The target is an N-acetyltransferase from Lactobacillales, or possibly one domain of it. The binder is a minibinder of 63 residues.

Target sequence: MSIIIRREEEKDQRAVEELTREAFWNIYHPGATEHLIVHQLRMQKHVIKDLNLVAEADGQLVGHIFYVASEITADGTRLPSLTFGPFSISPEHQGRGYGQELLEHSLSGGPRS

Starting binder: GLTMLAKLRYDVVSDKGIPYKAIQELYYDKKTDRSEIFLYLINKKTKKIKVYKLGFYGEIIEN

Computed backbone of the complex, before any changes:
């Protein structure tokens, strides 16, 4: 079973936010806020465009991942960080290996040292 | 259970000029499609390693 993995486009943005809302609904707290964070980070250009990816199965959006460029305080000092952002698989499509495929694809094409 | 599926490795210099090797590991549960993220900072001069858990915003979460 395979999926199509591609960059998120403007036409996908509402569907990605809804997918994110559904995937995080009641997981960490009542309701969800992660779809709002996706929206805000996209607008603030913290997202690395080549690593902002969607997965499609049978013509449906089933997954989304992006990476965030940020700064953290660790070991008593401030340093640049690249980290995983919200990572979502549609609840109706979870447990089918799609998340693993999307994640592995993002790492094969992403920044590496 | 959680399985490590991903690593990001990069070099970084802090605002105090301290050089680190940074390793982020993503652990992933295929059954639930849930993940946890860990950051390992290796001080290149002292070789000391510190480990942090990261949240979805890139923030550090400590136990």
């Amino acid at each position: 079973m395979s999926i199509i993995i591609r960059r998120e486009e403007e036409k996908d943005q509402r569907a990605v936010e809804e997918l994110t809302r559904e995937a995080f609904w009641n997981i960490y707290h009542p309701g969800a806020t992660e779809h709002l964070i996706v929206h805000q980070l996209r607008m603030q250009k913290h997202v690395i465009k080549d690593l902002n990816l969607v997965a499609e199965a049978d013509g449906q959006l089933v997954g989304h991942i992006f990476y965030v460029a940020s700064e953290i305080t660790a070991d008593g000092t401030r340093l640049p960080s690249l980290t995983f952002g919200p990572f979502s698989i549609s609840p109706e499509h979870q447990g089918r290996g799609y998340g693993q495929e999307l994640l592995e694809h993002s790492l094969s094409g992403g920044p590496r040292s | 259970g959680l399985t490590m599926l991903a690593k990001l490795r990069y070099d970084v210099v802090s605002d105090k000029g301290i050089p680190y090797k940074a390793i982020q590991e993503l652990y992933y549960d295929k059954k639930t499609d849930r993940s946890e993220i860990f950051l390992y900072l290796i001080n290149k001069k002292t070789k000391k390693i510190k480990v942090y858990k990261l949240g979805f915003y890139g923030e550090i979460i400590e136990n």

The target's site spans helices, strands and loops, including the stretch from Ile72 to Phe87. Every structure and outcome here is a computer prediction, untested by experiment. Each variant is built on the best design so far, called the working design, and compared with it. The starting binder has no reliable modelled position on the target.

What happens when the binder's leucine 54 is changed to isoleucine and glycine 55 to asparagine?

Prediction: The modelled interface is essentially unchanged. Position 54 lies in the fourth strand and 55 in the following loop. The binder has no dependable placement with or without the replacements, so contacts tell us nothing, and neither is kept.

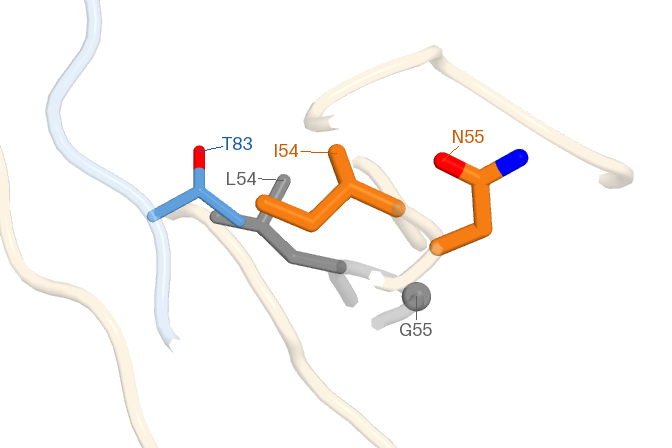
Leucine 54 to isoleucine and glycine 55 to asparagine beside target Thr83, with old side chains gray, new ones orange and target residues blue. These views use one predicted model apiece and draw its polar contacts as dashes; the description keeps to bonds found in a majority of the models.

What does changing arginine 34 to tyrosine, in the binder's third strand, do?

Prediction: The predicted effect is neutral. Trading a positive charge for an aromatic ring leaves the binder's position just as uncertain, and arginine stays.

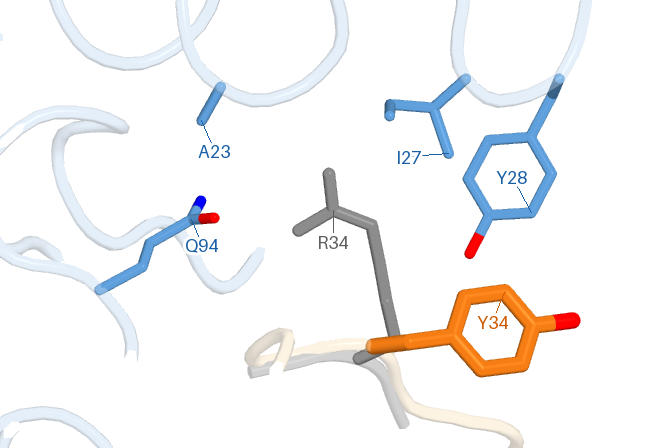
Arginine 34 to tyrosine, with target Ala23, Ile27, Tyr28 and Gln94.

How does the binder fare with arginine 9 to valine and leucine 26 to histidine?

Prediction: Predicted binding is weaker, and both replacements are dropped. They lie in the first and second strands, but neither design docks convincingly, so contacts cannot explain the decline.

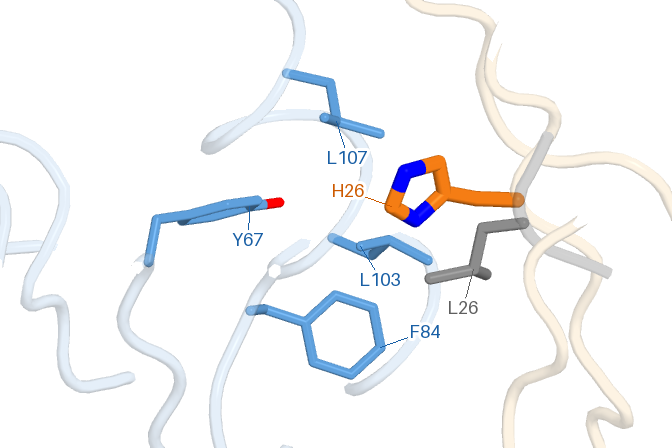
Leucine 26 to histidine, with target Tyr67, Phe84, Leu103 and Leu107.

What follows from changing aspartate 33 to asparagine in the third strand?

Prediction: The modelled interface improves, and this variant becomes the working design. The binder now takes up a definite position, with Asn33 resting against target Ala23 and hydrogen bonding to the backbone of target Phe87 and Ile89. Asparagine is about the size of aspartate, but it is uncharged and can donate hydrogen bonds, which probably suits a spot lined with backbone groups.

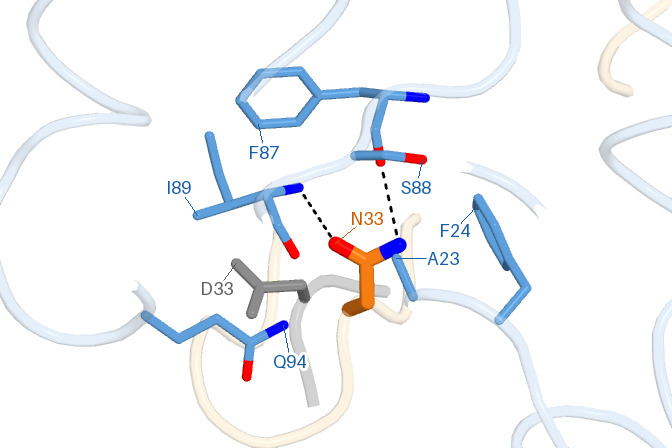
Aspartate 33 to asparagine, with target Ala23, Phe24, Phe87 and Ile89.

What is the effect of leucine 41 to tyrosine, further along that strand?

Prediction: This variant is predicted to bind more weakly. The binder's Leu41 sits against target Leu79, a simple hydrophobic pairing, and with tyrosine the binder loses its clear placement. The larger, rigid ring may fit poorly there. Leucine is retained.

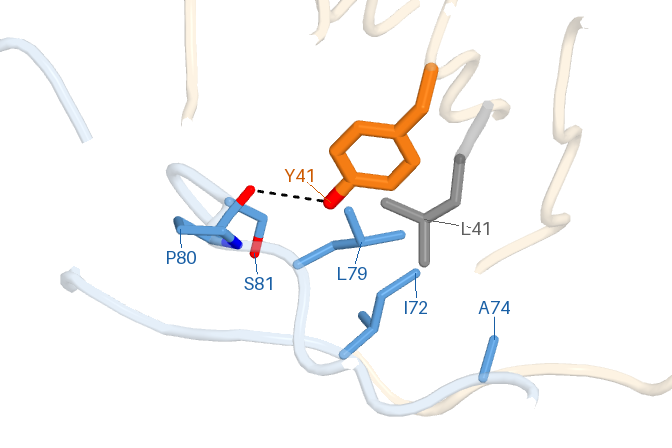
Leucine 41 to tyrosine, with target Ile72, Ala74 and Leu79.

What if aspartate 15 to glutamine is combined with serine 35 to phenylalanine?

Prediction: Predicted binding stays about level. The binder's Asp15, in a loop, hydrogen bonds to target Thr77 and forms a salt bridge with target Arg78. Glutamine gives up both, though it still hydrogen bonds to Arg78. In the third strand, Phe35 keeps serine's backbone hydrogen bond to target Tyr28 and adds packing on target Phe24 and Phe87, while the binder's Asn33 shifts its contacts. Gains and losses may cancel, but the pair cannot show this. The working design is unchanged.

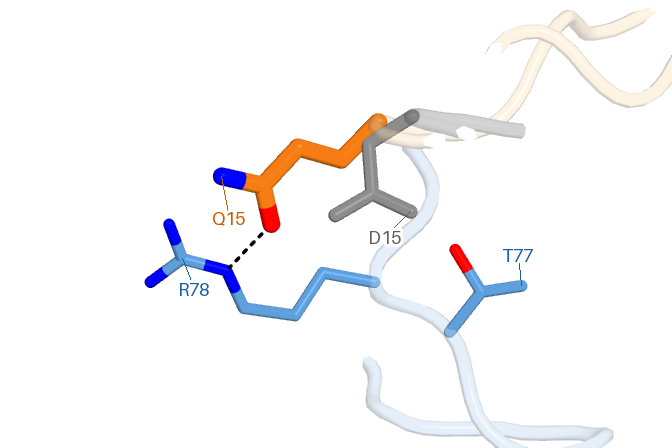
Aspartate 15 to glutamine, with target Thr77 and Arg78.

How do tyrosine 10 to proline and tyrosine 57 to isoleucine affect the complex?

Prediction: The modelled interface deteriorates sharply, leaving no trustworthy arrangement. The binder's Tyr10, in the first strand, only grazes target Ser81 and Leu82, but proline tends to disrupt strands. Its Tyr57, in a loop, lies against target Ile37 and Leu41 and hydrogen bonds to target Gln40, a bond isoleucine's side chain cannot make. Either replacement could be responsible, and both are discarded.

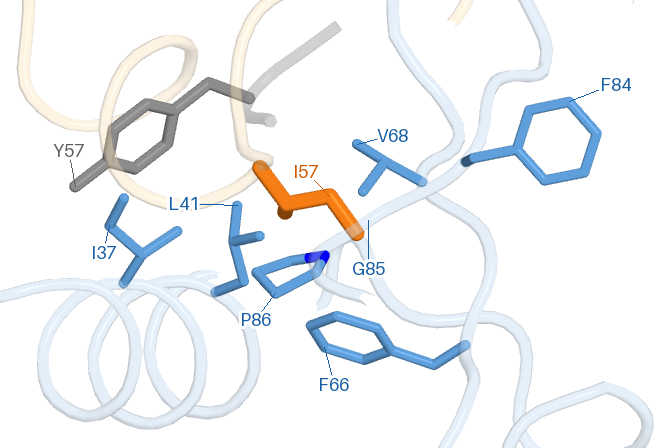
Tyrosine 57 to isoleucine, with target Ile37, Leu41 and Phe84.

What comes of changing both arginine 34 and isoleucine 60 to serine?

Prediction: Predicted binding is much weaker, and the binder no longer settles in one place. Its Arg34 lies along target Ile27 and Tyr28, and its Ile60, in a loop, covers target Ala74. Small, polar serine probably cannot supply that packing, although the two losses cannot be weighed separately. Both original residues stay.

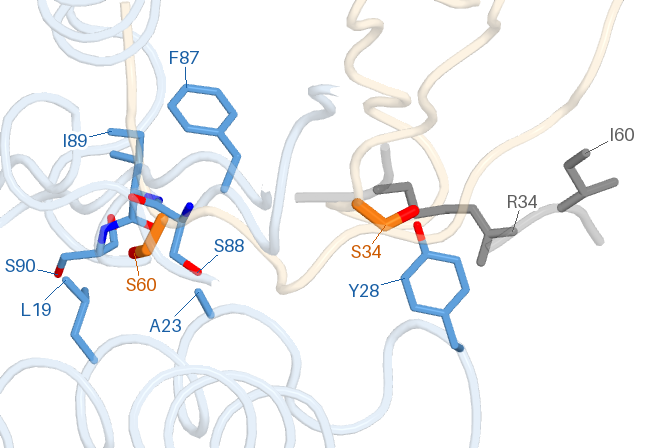
Arginine 34 to serine and isoleucine 60 to serine, with target Ala23, Tyr28 and Phe87.

What does lysine 31 to arginine do in one of the binder's loops?

Prediction: There is no appreciable change in the modelled interface. Both side chains are long and positive, and each merely brushes target Gln94, so little seems to depend on the choice. Lysine remains.

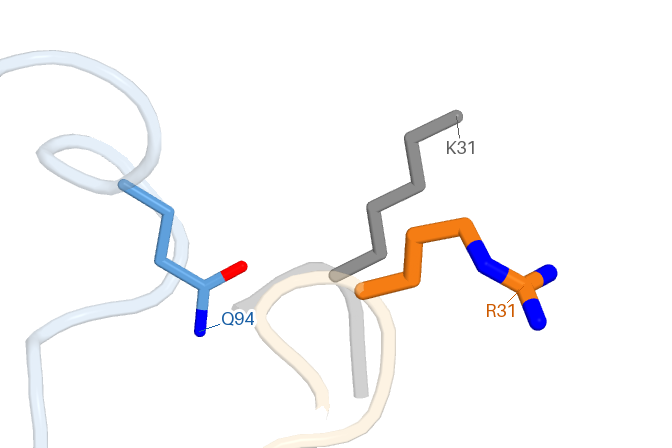
Lysine 31 to arginine, with target Gln94.

How does a variant with leucine 8 to alanine and lysine 16 to leucine compare?

Prediction: The predicted effect is strongly negative, and the docking becomes unreliable. The binder's Leu8, in the first strand, nestles against target Tyr67, Phe84 and Leu107, a hydrophobic patch that alanine is probably too short to fill. Its Lys16, in a loop, hydrogen bonds to the backbone of target Gly76, which a leucine side chain cannot do. The blame cannot be divided, and neither replacement is kept.

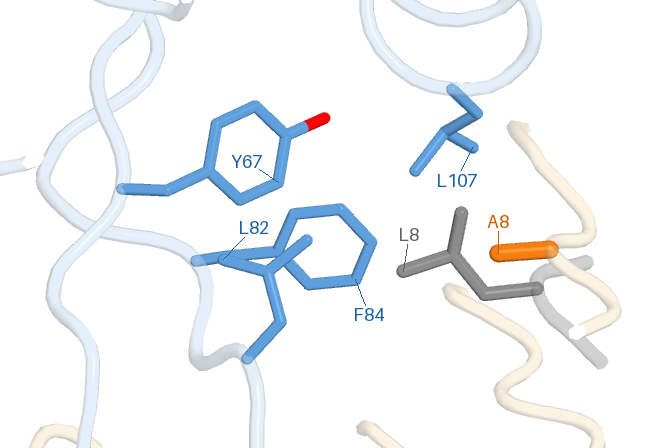
Leucine 8 to alanine, with target Tyr67, Leu82, Phe84 and Leu107.

What happens with tyrosine 20 to aspartate in the second strand?

Prediction: The variant is predicted to bind far more weakly and has no well-defined position. The binder's Tyr20 hydrogen bonds to target Asp75 and lies across Asp75, Thr77 and Leu79. Aspartate removes the ring and brings a negative charge toward Asp75, so lost packing and repulsion are both plausible causes. Tyrosine stays.

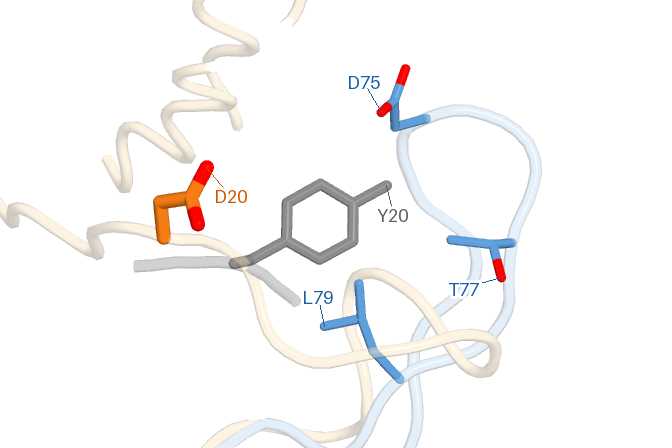
Tyrosine 20 to aspartate, with target Asp75, Thr77 and Leu79.

What is the result of leucine 41 to methionine?

Prediction: The modelled interface deteriorates, and leucine is kept. Methionine is hydrophobic too, yet the binder's placement, including its contact with target Leu79, becomes uncertain. Together with the tyrosine variant, this suggests that leucine's compact, branched shape matters here.

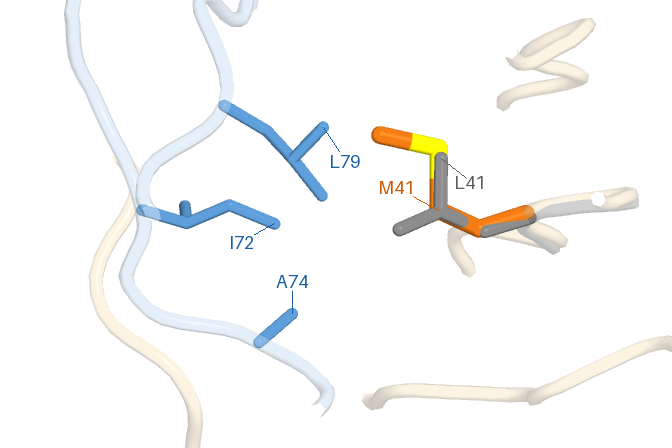
Leucine 41 to methionine, with target Ile72, Ala74 and Leu79.

How does the binder respond to glutamine 24 to asparagine together with phenylalanine 56 to tryptophan?

Prediction: Predicted binding is much stronger, and this becomes the working design. In the second strand, the shorter Asn24 keeps glutamine's hydrogen bond to the backbone of target Leu82 and adds one to target Thr83. In a loop, Trp56 covers target Phe24, Ile37, Gly85 and Pro86 as phenylalanine does, but loses contact with target Glu34. A better placed amide and a broader ring on a nonpolar surface could each help, so the credit belongs to the pair.

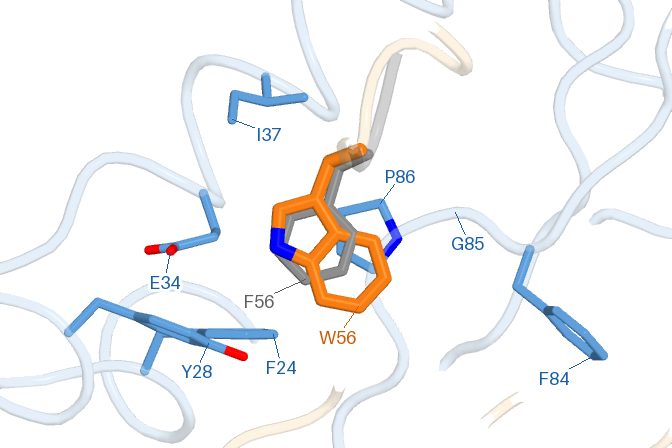
Phenylalanine 56 to tryptophan, with target Phe24, Ile37, Gly85 and Pro86.

What does aspartate 15 to isoleucine do?

Prediction: The modelled interface deteriorates greatly, and no convincing complex remains. The binder's Asp15 hydrogen bonds to target Thr77 and the backbone of target Arg78, whereas isoleucine has no polar side-chain atoms. Since glutamine is tolerated in the earlier paired variant, hydrogen bonding may matter more here than charge itself. Aspartate is retained.

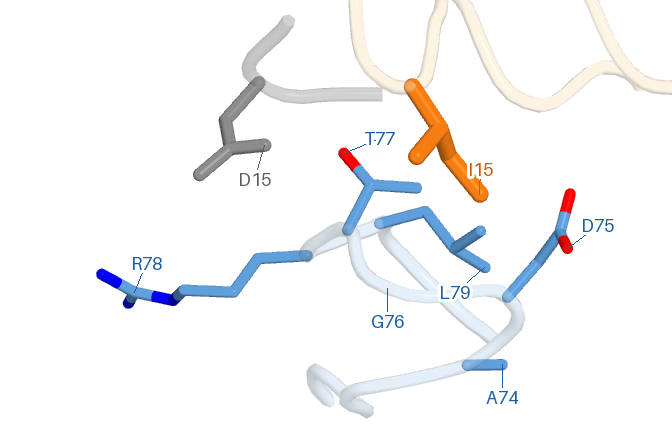
Aspartate 15 to isoleucine, with target Asp75, Thr77 and Arg78.

What about leucine 54 to asparagine in the fourth strand?

Prediction: The predicted effect is large and negative, so leucine stays. The binder's Leu54 leans on target Thr83, while asparagine finds no lasting partner. The whole binder shifts, gaining some contacts but losing those of its Ser14 and Asp15 with target Thr77 and the packing of its Tyr20 on target Asp75. A hydrophobic residue at 54 may help hold the binder's shape and seating.

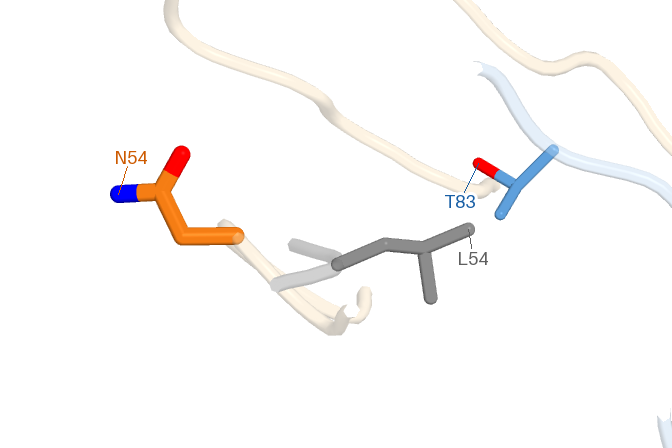
Leucine 54 to asparagine, with target Thr83.

What follows from serine 35 to glutamine?

Prediction: This variant is predicted to bind more tightly and becomes the working design. The binder's Ser35 offers only a backbone hydrogen bond to target Tyr28. Gln35 gives that up, reaches target Phe24 and Phe87, and hydrogen bonds to the Phe87 backbone. Phenylalanine at 35 reaches the same rings, so glutamine's merit may lie in combining reach with a polar tip. Elsewhere, the binder's Leu5 gains packing on target Phe87 and its Leu8 on target Leu107, while its Leu54 leaves target Thr83.

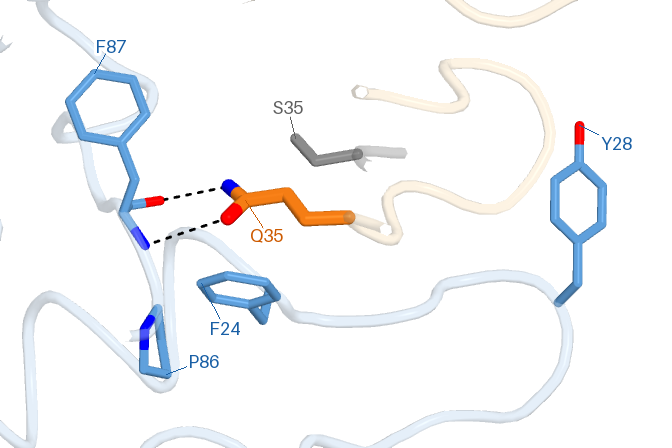
Serine 35 to glutamine, with target Phe24, Tyr28, Pro86 and Phe87.

That variant is the best overall, with a confidently modelled interface and far stronger predicted binding than the start. It carries glutamine 24 to asparagine, aspartate 33 to asparagine, serine 35 to glutamine and phenylalanine 56 to tryptophan.

Final binder: GLTMLAKLRYDVVSDKGIPYKAINELYYDKKTNRQEIFLYLINKKTKKIKVYKLGWYGEIIEN

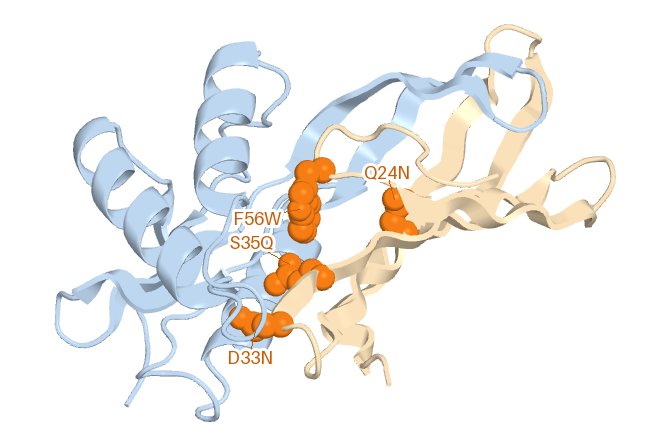
The final complex, with the target pale blue, the binder pale orange and side chains that differ from the start as orange spheres.

For this target, the predictions favor neutral amides where the binder meets exposed backbone. These are Asn33, which ends up bonded to target Ala23 and Trp25, Gln35 at target Phe87, and Asn24 at target Leu82 and Thr83. They also favor nonpolar cover around target Phe24, Ile37 and Phe84, supplied by the binder's Leu8, Trp56 and Tyr57. The evidence for these three and for Asn24 comes from paired replacements.

Along the target's stretch from Asp75 to Leu79, the predictions favor a hydrogen-bonding side chain at binder position 15, tyrosine at 20 and leucine at 41. Position 54 appears best kept hydrophobic, even without a direct contact in the final model. The changes to avoid are a nonpolar residue at 15, a negative charge at 20 or 33, tyrosine or methionine at 41, and asparagine at 54. Proline in the first strand and smaller side chains at 8, 34, 57 or 60 also look risky, though none is tested alone.